Target, ribosome-binding factor A from a Spirochaetales bacterium: MNEIRKLKVESLLRSRLASMILYQEIKDPRVTTFLTVNSVSVSNDLSYAKVYIGSFQKDSTLGVAVEALNHAVGFIHGFLGKNLPLRNVPRLSFLVDNSVQAAMDLNRIIDEANSH

Starting antibody Fv: VH: QVQLTESGPGLVAPSQSLSITCTVSGFSLTKYDVHWVRQPPGKGLEWLVVINSDDGKKYNSALKSRLSISKDNSKSQVFLKMNSLQTDDTAMYYCARGGGEMYWGQGTTLTVSS VL: DIELTQSPATLSVTPGDSVSLSCRASQSITDSLHWYQQKSHESPRLLIKYASTLLSGIPSRFSGSGSGTDFTLSINSVETEDFGMYFCQQVLGLPITFGGGTKLEIK

Folding the sequences together gives this model.
């Protein structure tokens, strides 16, 4: 089933990218080891993946780190191609994960709406 | 060649503080993380803390109130401190380089005993 | 935190026996698991990375398998040099966590 295969690819990519960051396989100093791979979303044809990046510290340089990951995407793709049991590794795009900030912003909006 | 060497006091009384130095060679502390891990006699490994290449720190949450870590990049040294030692802090203390393969020091034994 | 549970705690075997050591994760880690050997008075030595990849220089009698939550280290025909402790480590993220270990000892 395409849905099961998509989820397996997403999980494998998330885990290996997290390990690459933790073990400093990406040699750009803007890619710190405290970054997190929060989720991976793979396209239905398995050709493309969005990778959502966070940090377990509040880090005003998260945007700079994501730019560095996108700059290194050719290396990352090549590394994954050599080290994963996938015929074709999806093209990667790295994005700041805004889900925590979006939840915090919504709570503030709700609080302001309730405070008359 | 990557090497890490721990040095510490060996024997410490309860309630005192531990200070251990990890001296590294074959890599730069500006490029690689260093972890501390301990192992009580006959027991498993417990991760304590990491200091990353840009001085970020992450502590084992159960021990955070008693631990601190720092480093001197120019001397290639990482320093671990632990306060309020108890007998169950008796263990072998290792430092290890992060990266694709962790490289472990030989360890240094700490005994906490009155 | 990702908890790793190793079993059995102790295996007592005769050289020549084949054995399997188990590591179970509290949540799926896909294949992000490393295996270490630790002999008496030595620091840990990496044997297998990413569940099944044997490091260069490690004897072929060692193998690893598993994905998700259940992982196995196998030793085909144990030799006297294999006795010691074996630990699993998850390599997905911080905090780094280890299994409690399996002691492989001579019967």
């Amino acid at each position: 089933m395409n849905e099961i295969r998509k989820l397996k690819v997403e999980s494998l990519l998330r885990s290996r990218l997290a390990s690459m960051i933790l073990y400093q396989e990406i040699k750009d100093p803007r890619v710190t080891t405290f970054l997190t791979v929060n989720s991976v979303s793979v396209s239905n044809d398995l050709s493309y993946a969005k990778v959502y990046i966070g940090s377990f510290q509040k880090d005003s340089t998260l945007g700079v780190a994501v730019e560095a990951l996108n700059h290194a995407v050719g290396f990352i793709h090549g590394f994954l191609g050599k080290n994963l049991p996938l015929r074709n590794v999806p093209r990667l795009s790295f994005l700041v994960d805004n889900s925590v900030q979006a939840a915090m912003d919504l709570n503030r909006i709700i609080d302001e709406a309730n405070s008359h | 060649q990557v090497q890490l060497t721990e040095s510490g006091p060996g024997l410490v009384a309860p309630s005192q503080s531990l200070s251990i130095t990890c001296t590294v060679s074959g890599f730069s502390l500006t490029k690689y993380d260093v972890h501390w891990v301990r192992q009580p006699p006959g027991k498993g490994l417990e991760w304590l803390v990491v200091i990353n290449s840009d001085d970020g720190k992450k502590y084992n949450s159960a021990l955070k109130s008693r631990l601190s870590i720092s480093k001197d990049n120019s001397k290639s040294q990482v320093f671990l401190k632990m306060n309020s030692l108890q007998t169950d802090d008796t263990a072998m203390y290792y430092c290890a380089r992060g990266g694709g393969e962790m490289y472990w020091g030989q360890g240094t034994t700490l005994t906490v005993s009155s | 935190d990702i908890e790793l549970t190793q079993s059995p705690a102790t295996l007592s075997v005769t050289p020549g026996d084949s054995v399997s050591l188990s590591c179970r994760a509290s949540q799926s880690i896909t294949d992000s698991l490393h295996w270490y050997q630790q002999k008496s008075h030595e620091s840990p030595r990496l044997l297998i990375k990413y569940a099944s990849t044997l490091l260069s220089g490690i004897p072929s009698r060692f193998s690893g398998s598993g994905s998700g939550t259940d992982f196995t280290l196998s030793i085909n025909s144990v030799e006297t040099e294999d006795f010691g402790m074996y630990f699993c480590q998850q390599v997905l993220g911080l905090p780094i966590t280890f299994g409690g270990g399996t002691k492989l000892e001579i019967k």

The site is a helical stretch of the target from Ser11 to Tyr23, plus loop residues including Gln24, Lys27, Thr33, Phe34 and Phe56. The light chain mainly faces the helical part and the heavy chain the loops. Residues are numbered sequentially along each chain.

All structures and binding outcomes here are computed; none is measured. Each candidate is made from the baseline, the best design so far, and compared with it.

## Candidate 1

The mutations are heavy-chain D33T + G56V and light-chain T30D. Heavy-chain Asp33 hydrogen-bonds to target Gln24 and Thr33, while Gly56 grazes target Phe34. Light-chain Thr30 rests on target Ser11 and Ser15, hydrogen-bonding to the latter.

Predicted affinity is sharply down. No reliable pose emerges, so the cause is unclear, though two hydrogen-bonding side chains are replaced at once.

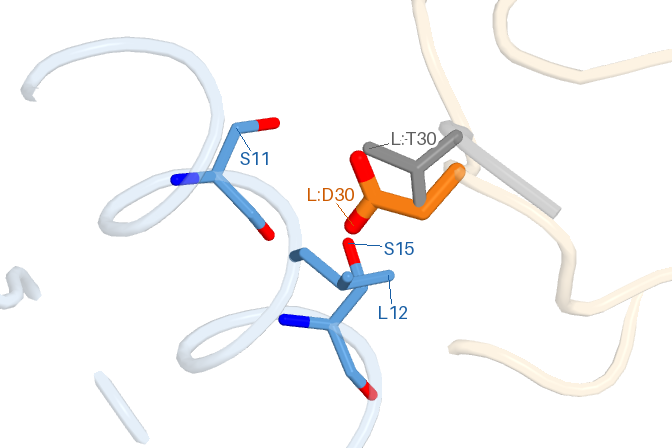
Light-chain T30D laid onto the baseline pose near target Ser11, Leu12 and Ser15, with the old side chain gray, the new one orange and the target blue. These views use one predicted model apiece and draw its polar contacts as dashes; some don't hold up in repeat predictions, and the text doesn't count them.

## Candidate 2

Heavy-chain D54T + G99E accompany light-chain Y50S. Asp54 brushes target Thr32, Gly99 brushes target Tyr23 and Gln24, and Tyr50 lies against target Arg16 and Ser19.

Swapping these in is predicted to leave a far weaker binder. The complex cannot be placed with confidence. Losing the broad Tyr50 ring against the helix is one possible cause.

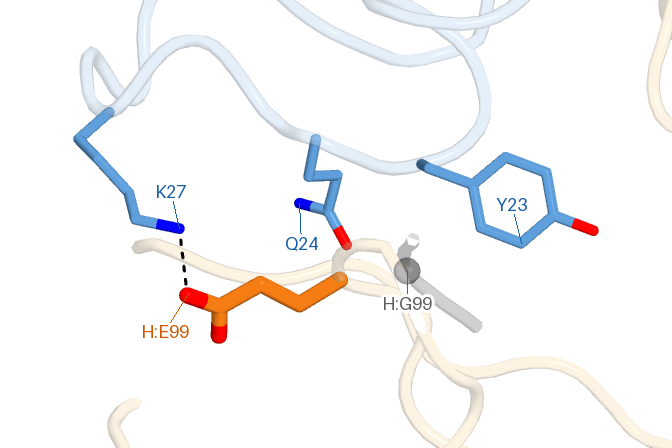
Heavy-chain G99E with target Tyr23, Gln24 and Lys27.

## Candidate 3

Light-chain T30N alone replaces the CDR-L1 threonine that touches target Ser11 and Ser15.

This variant is modelled as a stronger binder than the baseline, and takes its place. Asn30 keeps the hydrogen bond to target Ser15, adds bonds to the side chain and backbone of Ser11, and touches Leu12. An amide both donates and accepts hydrogen bonds, which probably suits these serines.

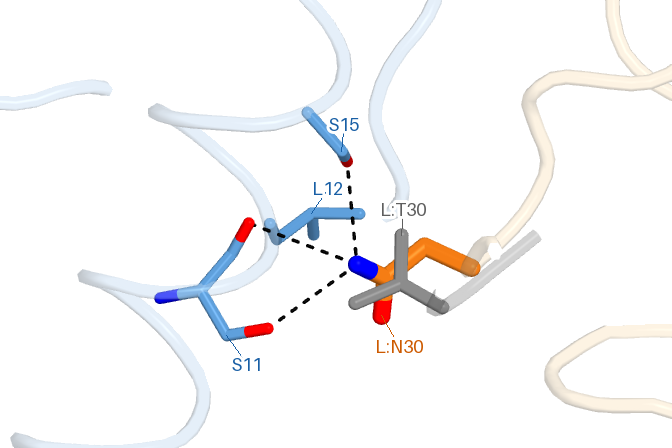
Light-chain T30N with target Ser11, Leu12 and Ser15.

## Candidate 4

Heavy-chain N52Y joins light-chain S32H + V91F. Asn52 contacts target Phe34. Ser32 and the Val91 backbone hydrogen-bond to target Ser19, and Val91 also leans on target Tyr23.

Computed binding comes out much weaker than for the baseline. The pose shifts: Tyr52 moves onto target Leu22, Gln24 and Thr33, His32 onto Ser15 and Arg16, and Phe91 bonds to Tyr23 instead of Ser19. Heavy-chain Lys31 and Asp33 lose their hydrogen bonds to the target loop. Three new rings are probably too bulky here.

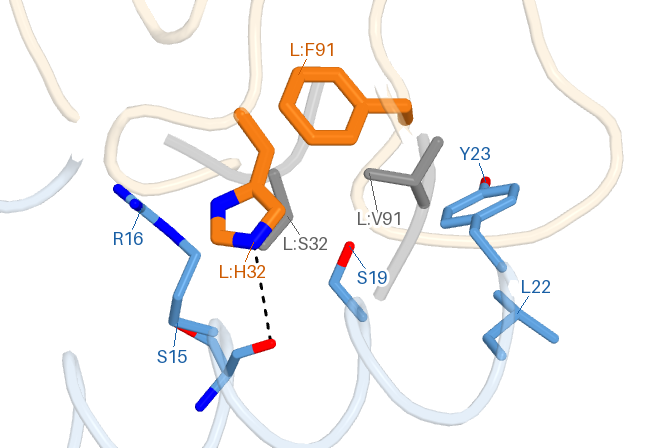
Light-chain S32H + V91F with target Ser15, Arg16, Ser19, Leu22 and Tyr23.

## Candidate 5

Heavy-chain G98K + G99N come with light-chain N30T. Both CDR-H3 glycines skim target Gln24, Gly99 also skims Tyr23, and Asn30 bonds to target Ser11 and Ser15.

These mutations boost predicted binding, giving a new baseline. Lys98 packs against target Leu22 and Tyr23 and bonds to the Leu22 backbone, while Asn99 bonds to target Lys27. Thr30 gives up the Ser11 bonds, so the gain likely comes from the heavy-chain pair adding side chains where there were none.

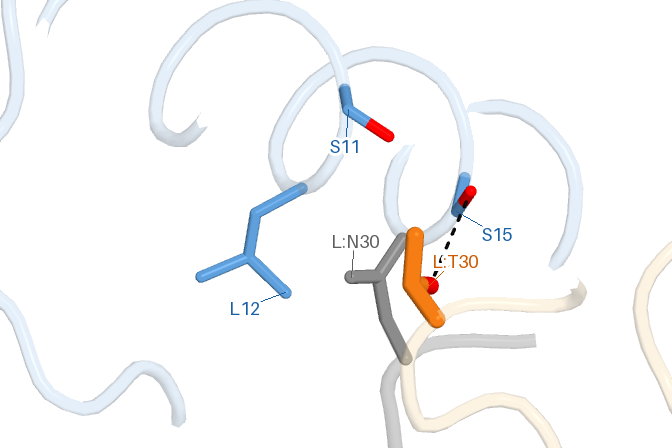
Light-chain N30T with target Ser11, Leu12 and Ser15.

## Candidate 6

Light-chain S32P + L94P replace the serine bonded to target Ser19 and the leucine nestled against target Leu22, Phe34 and Phe56.

Expected affinity drops steeply, with no dependable pose. Proline lacks serine's hydroxyl and leucine's reach, and may also distort either loop.

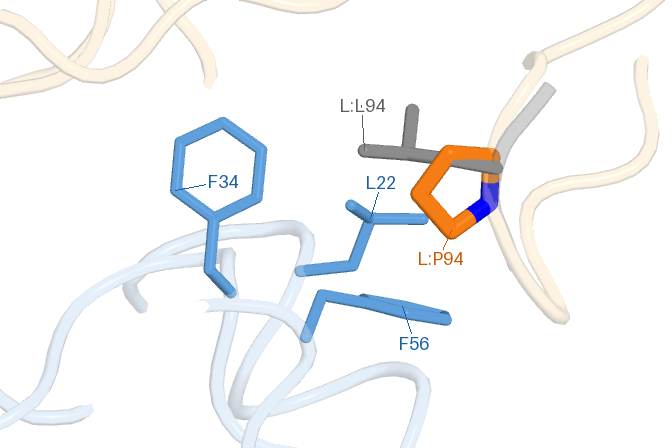
Light-chain L94P with target Leu22, Phe34 and Phe56.

## Candidate 7

This candidate carries heavy-chain K98N + N99G and light-chain Y50Q. Lys98 contacts target Leu22 and Tyr23, Asn99 bonds to target Lys27, and Tyr50 covers target Arg16 and Ser19.

The swap is expected to leave a weaker binder. Asn98 keeps the Leu22 backbone bond and Tyr23 contact, Gly99 bonds to the Tyr23 backbone, and Gln50 touches Arg16 and bonds to Ser19. However, the Lys27 bond, the packing against Leu22 and the light-chain Ser32 bond to Ser19 disappear, which may outweigh the gains.

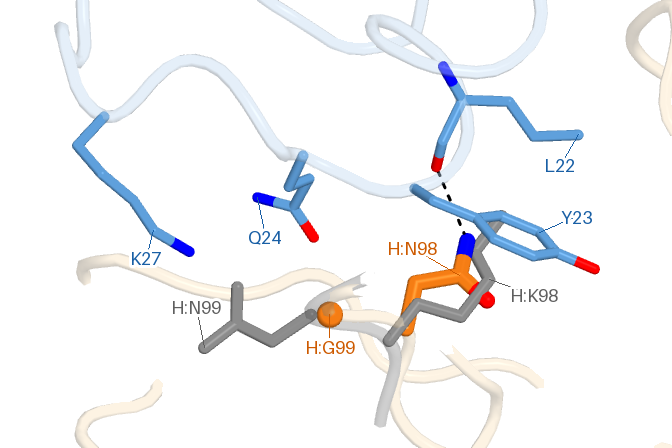
Heavy-chain K98N + N99G with target Leu22, Tyr23, Gln24 and Lys27.

## Candidate 8

Heavy-chain G56Q + K57Y are paired with light-chain V91T. Gly56 and Lys57 hardly reach target Phe34; Val91 contacts target Ser19 and Tyr23.

Against the baseline, this is predicted to be by far the weaker binder. Gln56 and Tyr57 reach target Lys58 and Gln57 respectively, and Thr91 adds a bond to Ser19. But the pose shifts, breaking heavy-chain backbone bonds to target Gln24 and the Lys98 bond to target Leu22. The new contacts apparently do not repay that displacement.

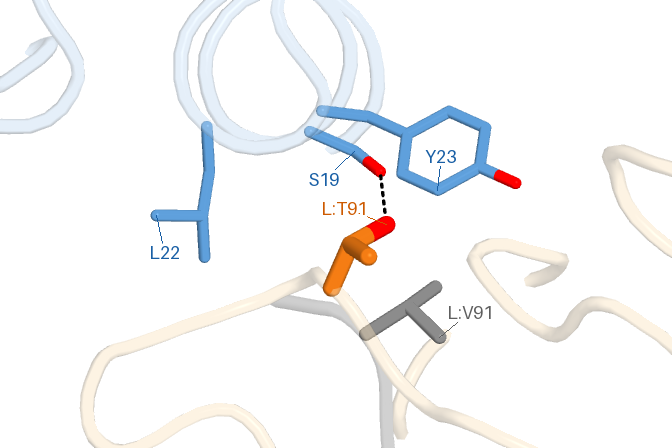
Light-chain V91T with target Ser19, Leu22 and Tyr23.

## Candidate 9

The mutations are heavy-chain N52F + K57E and light-chain D31W. Asn52 rests on target Phe34, Lys57 grazes it, and Asp31 forms a salt bridge with target Arg16.

Modelled binding comes out far below the baseline, and the pose is uncertain. Losing the salt bridge may matter, as may a ring at heavy-chain position 52, a feature shared with candidate 4.

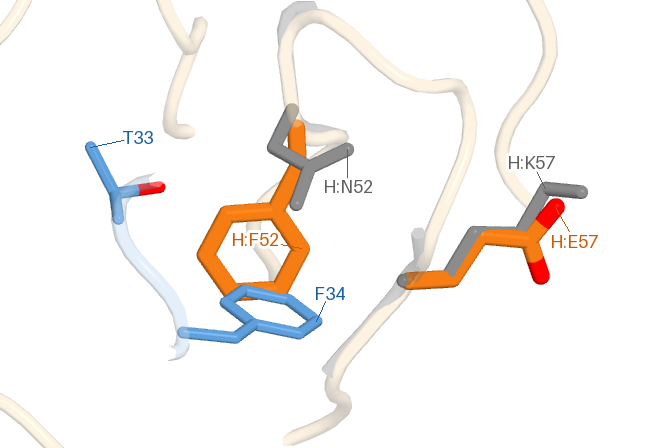
Heavy-chain N52F + K57E laid onto the baseline pose near target Thr33 and Phe34.

## Candidate 10

Heavy-chain D33G + K57L + G100Y alter all three heavy-chain CDRs. Asp33 holds target Gln24 and Thr33, Lys57 skims target Phe34, and Gly100 bonds backbone to backbone with target Tyr23.

This set greatly reduces predicted binding and yields no convincing pose. Removing the Asp33 side chain or crowding the close approach at Gly100 could each explain it.

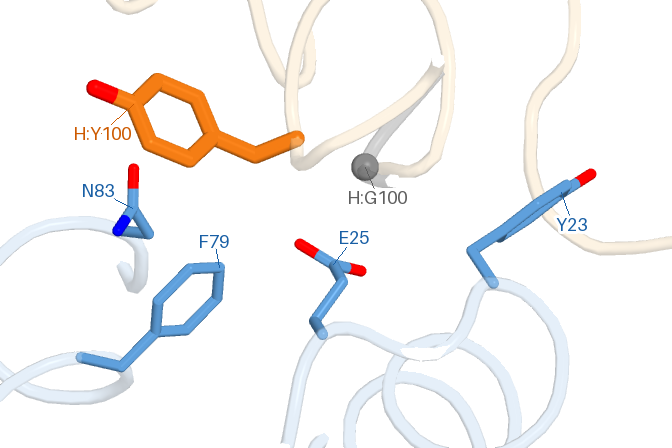
Heavy-chain G100Y with target Tyr23, Glu25, Phe79 and Asn83.

## Candidate 11

Heavy-chain K98T comes with light-chain T30N. Lys98 contacts target Leu22 and Tyr23, and Thr30 sits on target Ser11 and Ser15.

Predicted affinity is up, and this becomes the baseline. Thr98 stays on Tyr23 and trades the Leu22 contacts for a hydrogen bond to target Gln24. Asn30 restores the Ser11 bonds. Since T30N helps alone in candidate 3, it probably contributes here; the share of Thr98 is unknown.

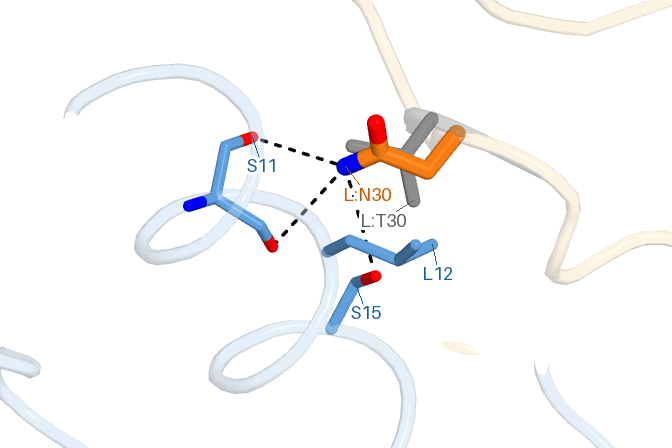
Light-chain T30N with target Ser11, Leu12 and Ser15.

## Candidate 12

Light-chain S32Y alone replaces the serine hydrogen-bonded to target Ser19.

Swapping it in leaves a much weaker predicted binder, without a trustworthy pose. Together with the histidine and proline candidates, this suggests that the position needs a small polar side chain against the helix.

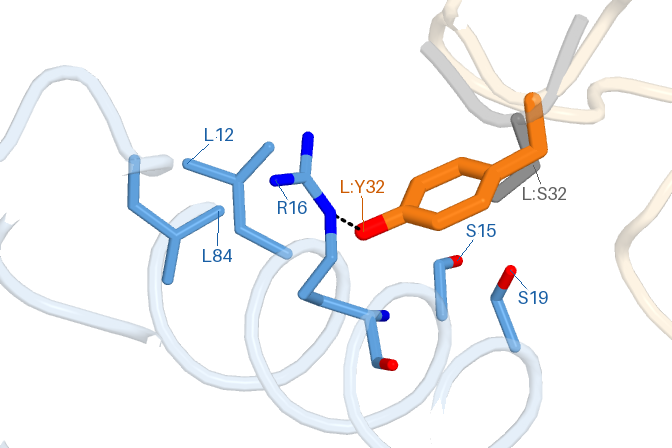
Light-chain S32Y with target Leu12, Ser15, Arg16, Ser19 and Leu84.

## Candidate 13

Light-chain N30E + V91T change the asparagine bonded to target Ser11 and Ser15 and the valine beside target Ser19 and Tyr23.

The variant is computed to be the weaker binder. Thr91 adds a Ser19 bond, and light-chain Ile29 and Ser32 gain bonds to Ser15. Glu30 keeps a Ser11 bond but loses those to the Ser11 backbone and Ser15. A carboxylate cannot donate hydrogen bonds, which may matter, but the contacts do not clearly explain the drop.

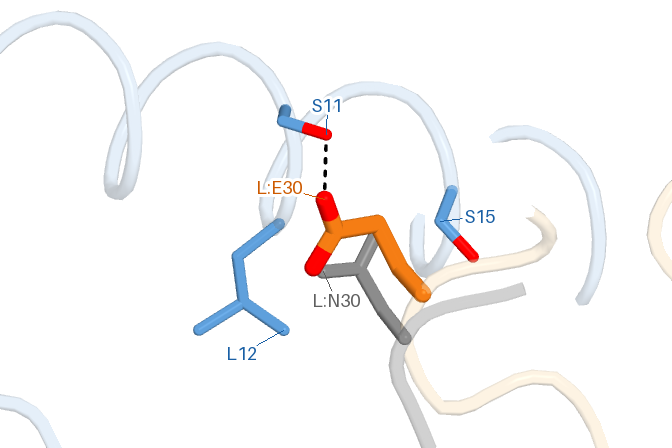
Light-chain N30E with target Ser11, Leu12 and Ser15.

## Candidate 14

Heavy-chain K58Y + E101I join light-chain G93Q. Lys58 lies on target Phe34, while Glu101 and Gly93 only brush target Tyr23 and Leu22, respectively.

Predicted binding comes out stronger, so the baseline adopts all three. Tyr58 spans target Phe34 and Phe56, and heavy-chain Asp33 gains another bond to target Gln24. Ile101 and Gln93 remain marginal contacts. Aromatic packing is a plausible reason, though no mutation is isolated.

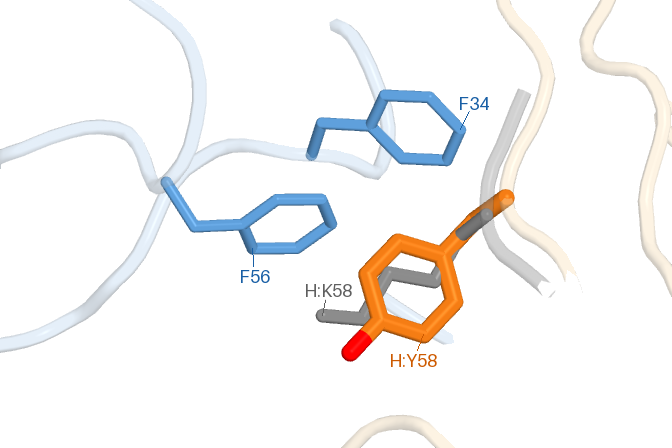
Heavy-chain K58Y with target Phe34 and Phe56.

## Candidate 15

Heavy-chain Y58F + G100D accompany light-chain L94I. Tyr58 and Leu94 both touch target Phe34 and Phe56, Leu94 also touches Leu22, and Gly100 bonds to the target Tyr23 backbone.

These mutations sharply reduce computed binding. Phe58 and Ile94 both lose Phe56, and heavy-chain Asp33 loses its extra Gln24 bond. Asp100 keeps the backbone bond but sits near target Glu25. Like-charge repulsion and thinner packing probably outweigh small gains elsewhere.

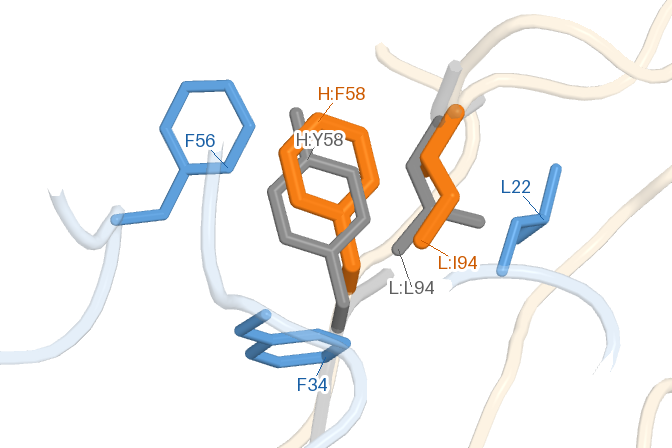
Light-chain L94I and heavy-chain Y58F with target Leu22, Phe34 and Phe56.

## What the target wants

The best design is candidate 14: VH: QVQLTESGPGLVAPSQSLSITCTVSGFSLTKYDVHWVRQPPGKGLEWLVVINSDDGKYYNSALKSRLSISKDNSKSQVFLKMNSLQTDDTAMYYCARTNGIMYWGQGTTLTVSS VL: DIELTQSPATLSVTPGDSVSLSCRASQSINDSLHWYQQKSHESPRLLIKYASTLLSGIPSRFSGSGSGTDFTLSINSVETEDFGMYFCQQVLQLPITFGGGTKLEIK

It carries heavy-chain K58Y + G98T + G99N + E101I and light-chain T30N + G93Q. Its modelled interface is confident, and it is predicted to bind far better than the start.

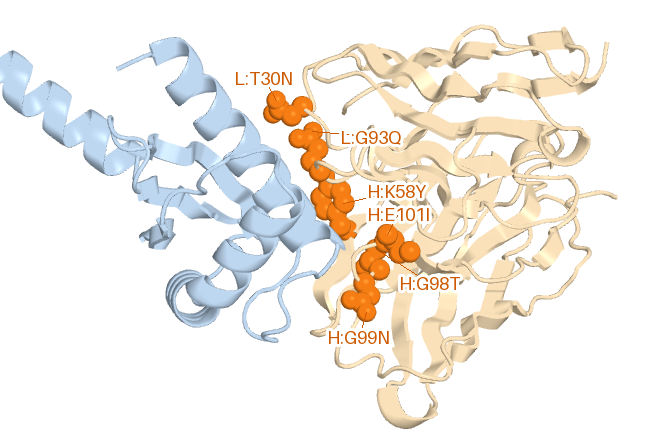
The final complex, with the target pale blue, the binder pale orange and side chains that differ from the start as orange spheres.

Along the target helix, the predictions favor compact polar light-chain residues: Asn30 for Ser11 and Ser15, acidic Asp31 for Arg16, and small Ser32 for Ser19. Light-chain Tyr50 covers the helix, while Gln89 and Val91 hold target Tyr23.

At the target's hydrophobic patch of Leu22, Phe34 and Phe56, they favor light-chain Leu94 and heavy-chain Tyr58, both reaching Phe56. At target Tyr23, Gln24, Lys27 and Thr33, they favor hydrogen bonds from heavy-chain Asp33, Thr98 and Asn99, with Gly100 lying close to the backbone.

The clearest thing to avoid is bulk at light-chain position 32. On weaker evidence, from combined mutations, the predictions also disfavor acids at light-chain 30 or heavy-chain 100, rings at heavy-chain 52, replacing heavy-chain Asp33 or light-chain Tyr50, and new contacts that displace the heavy chain from target Gln24.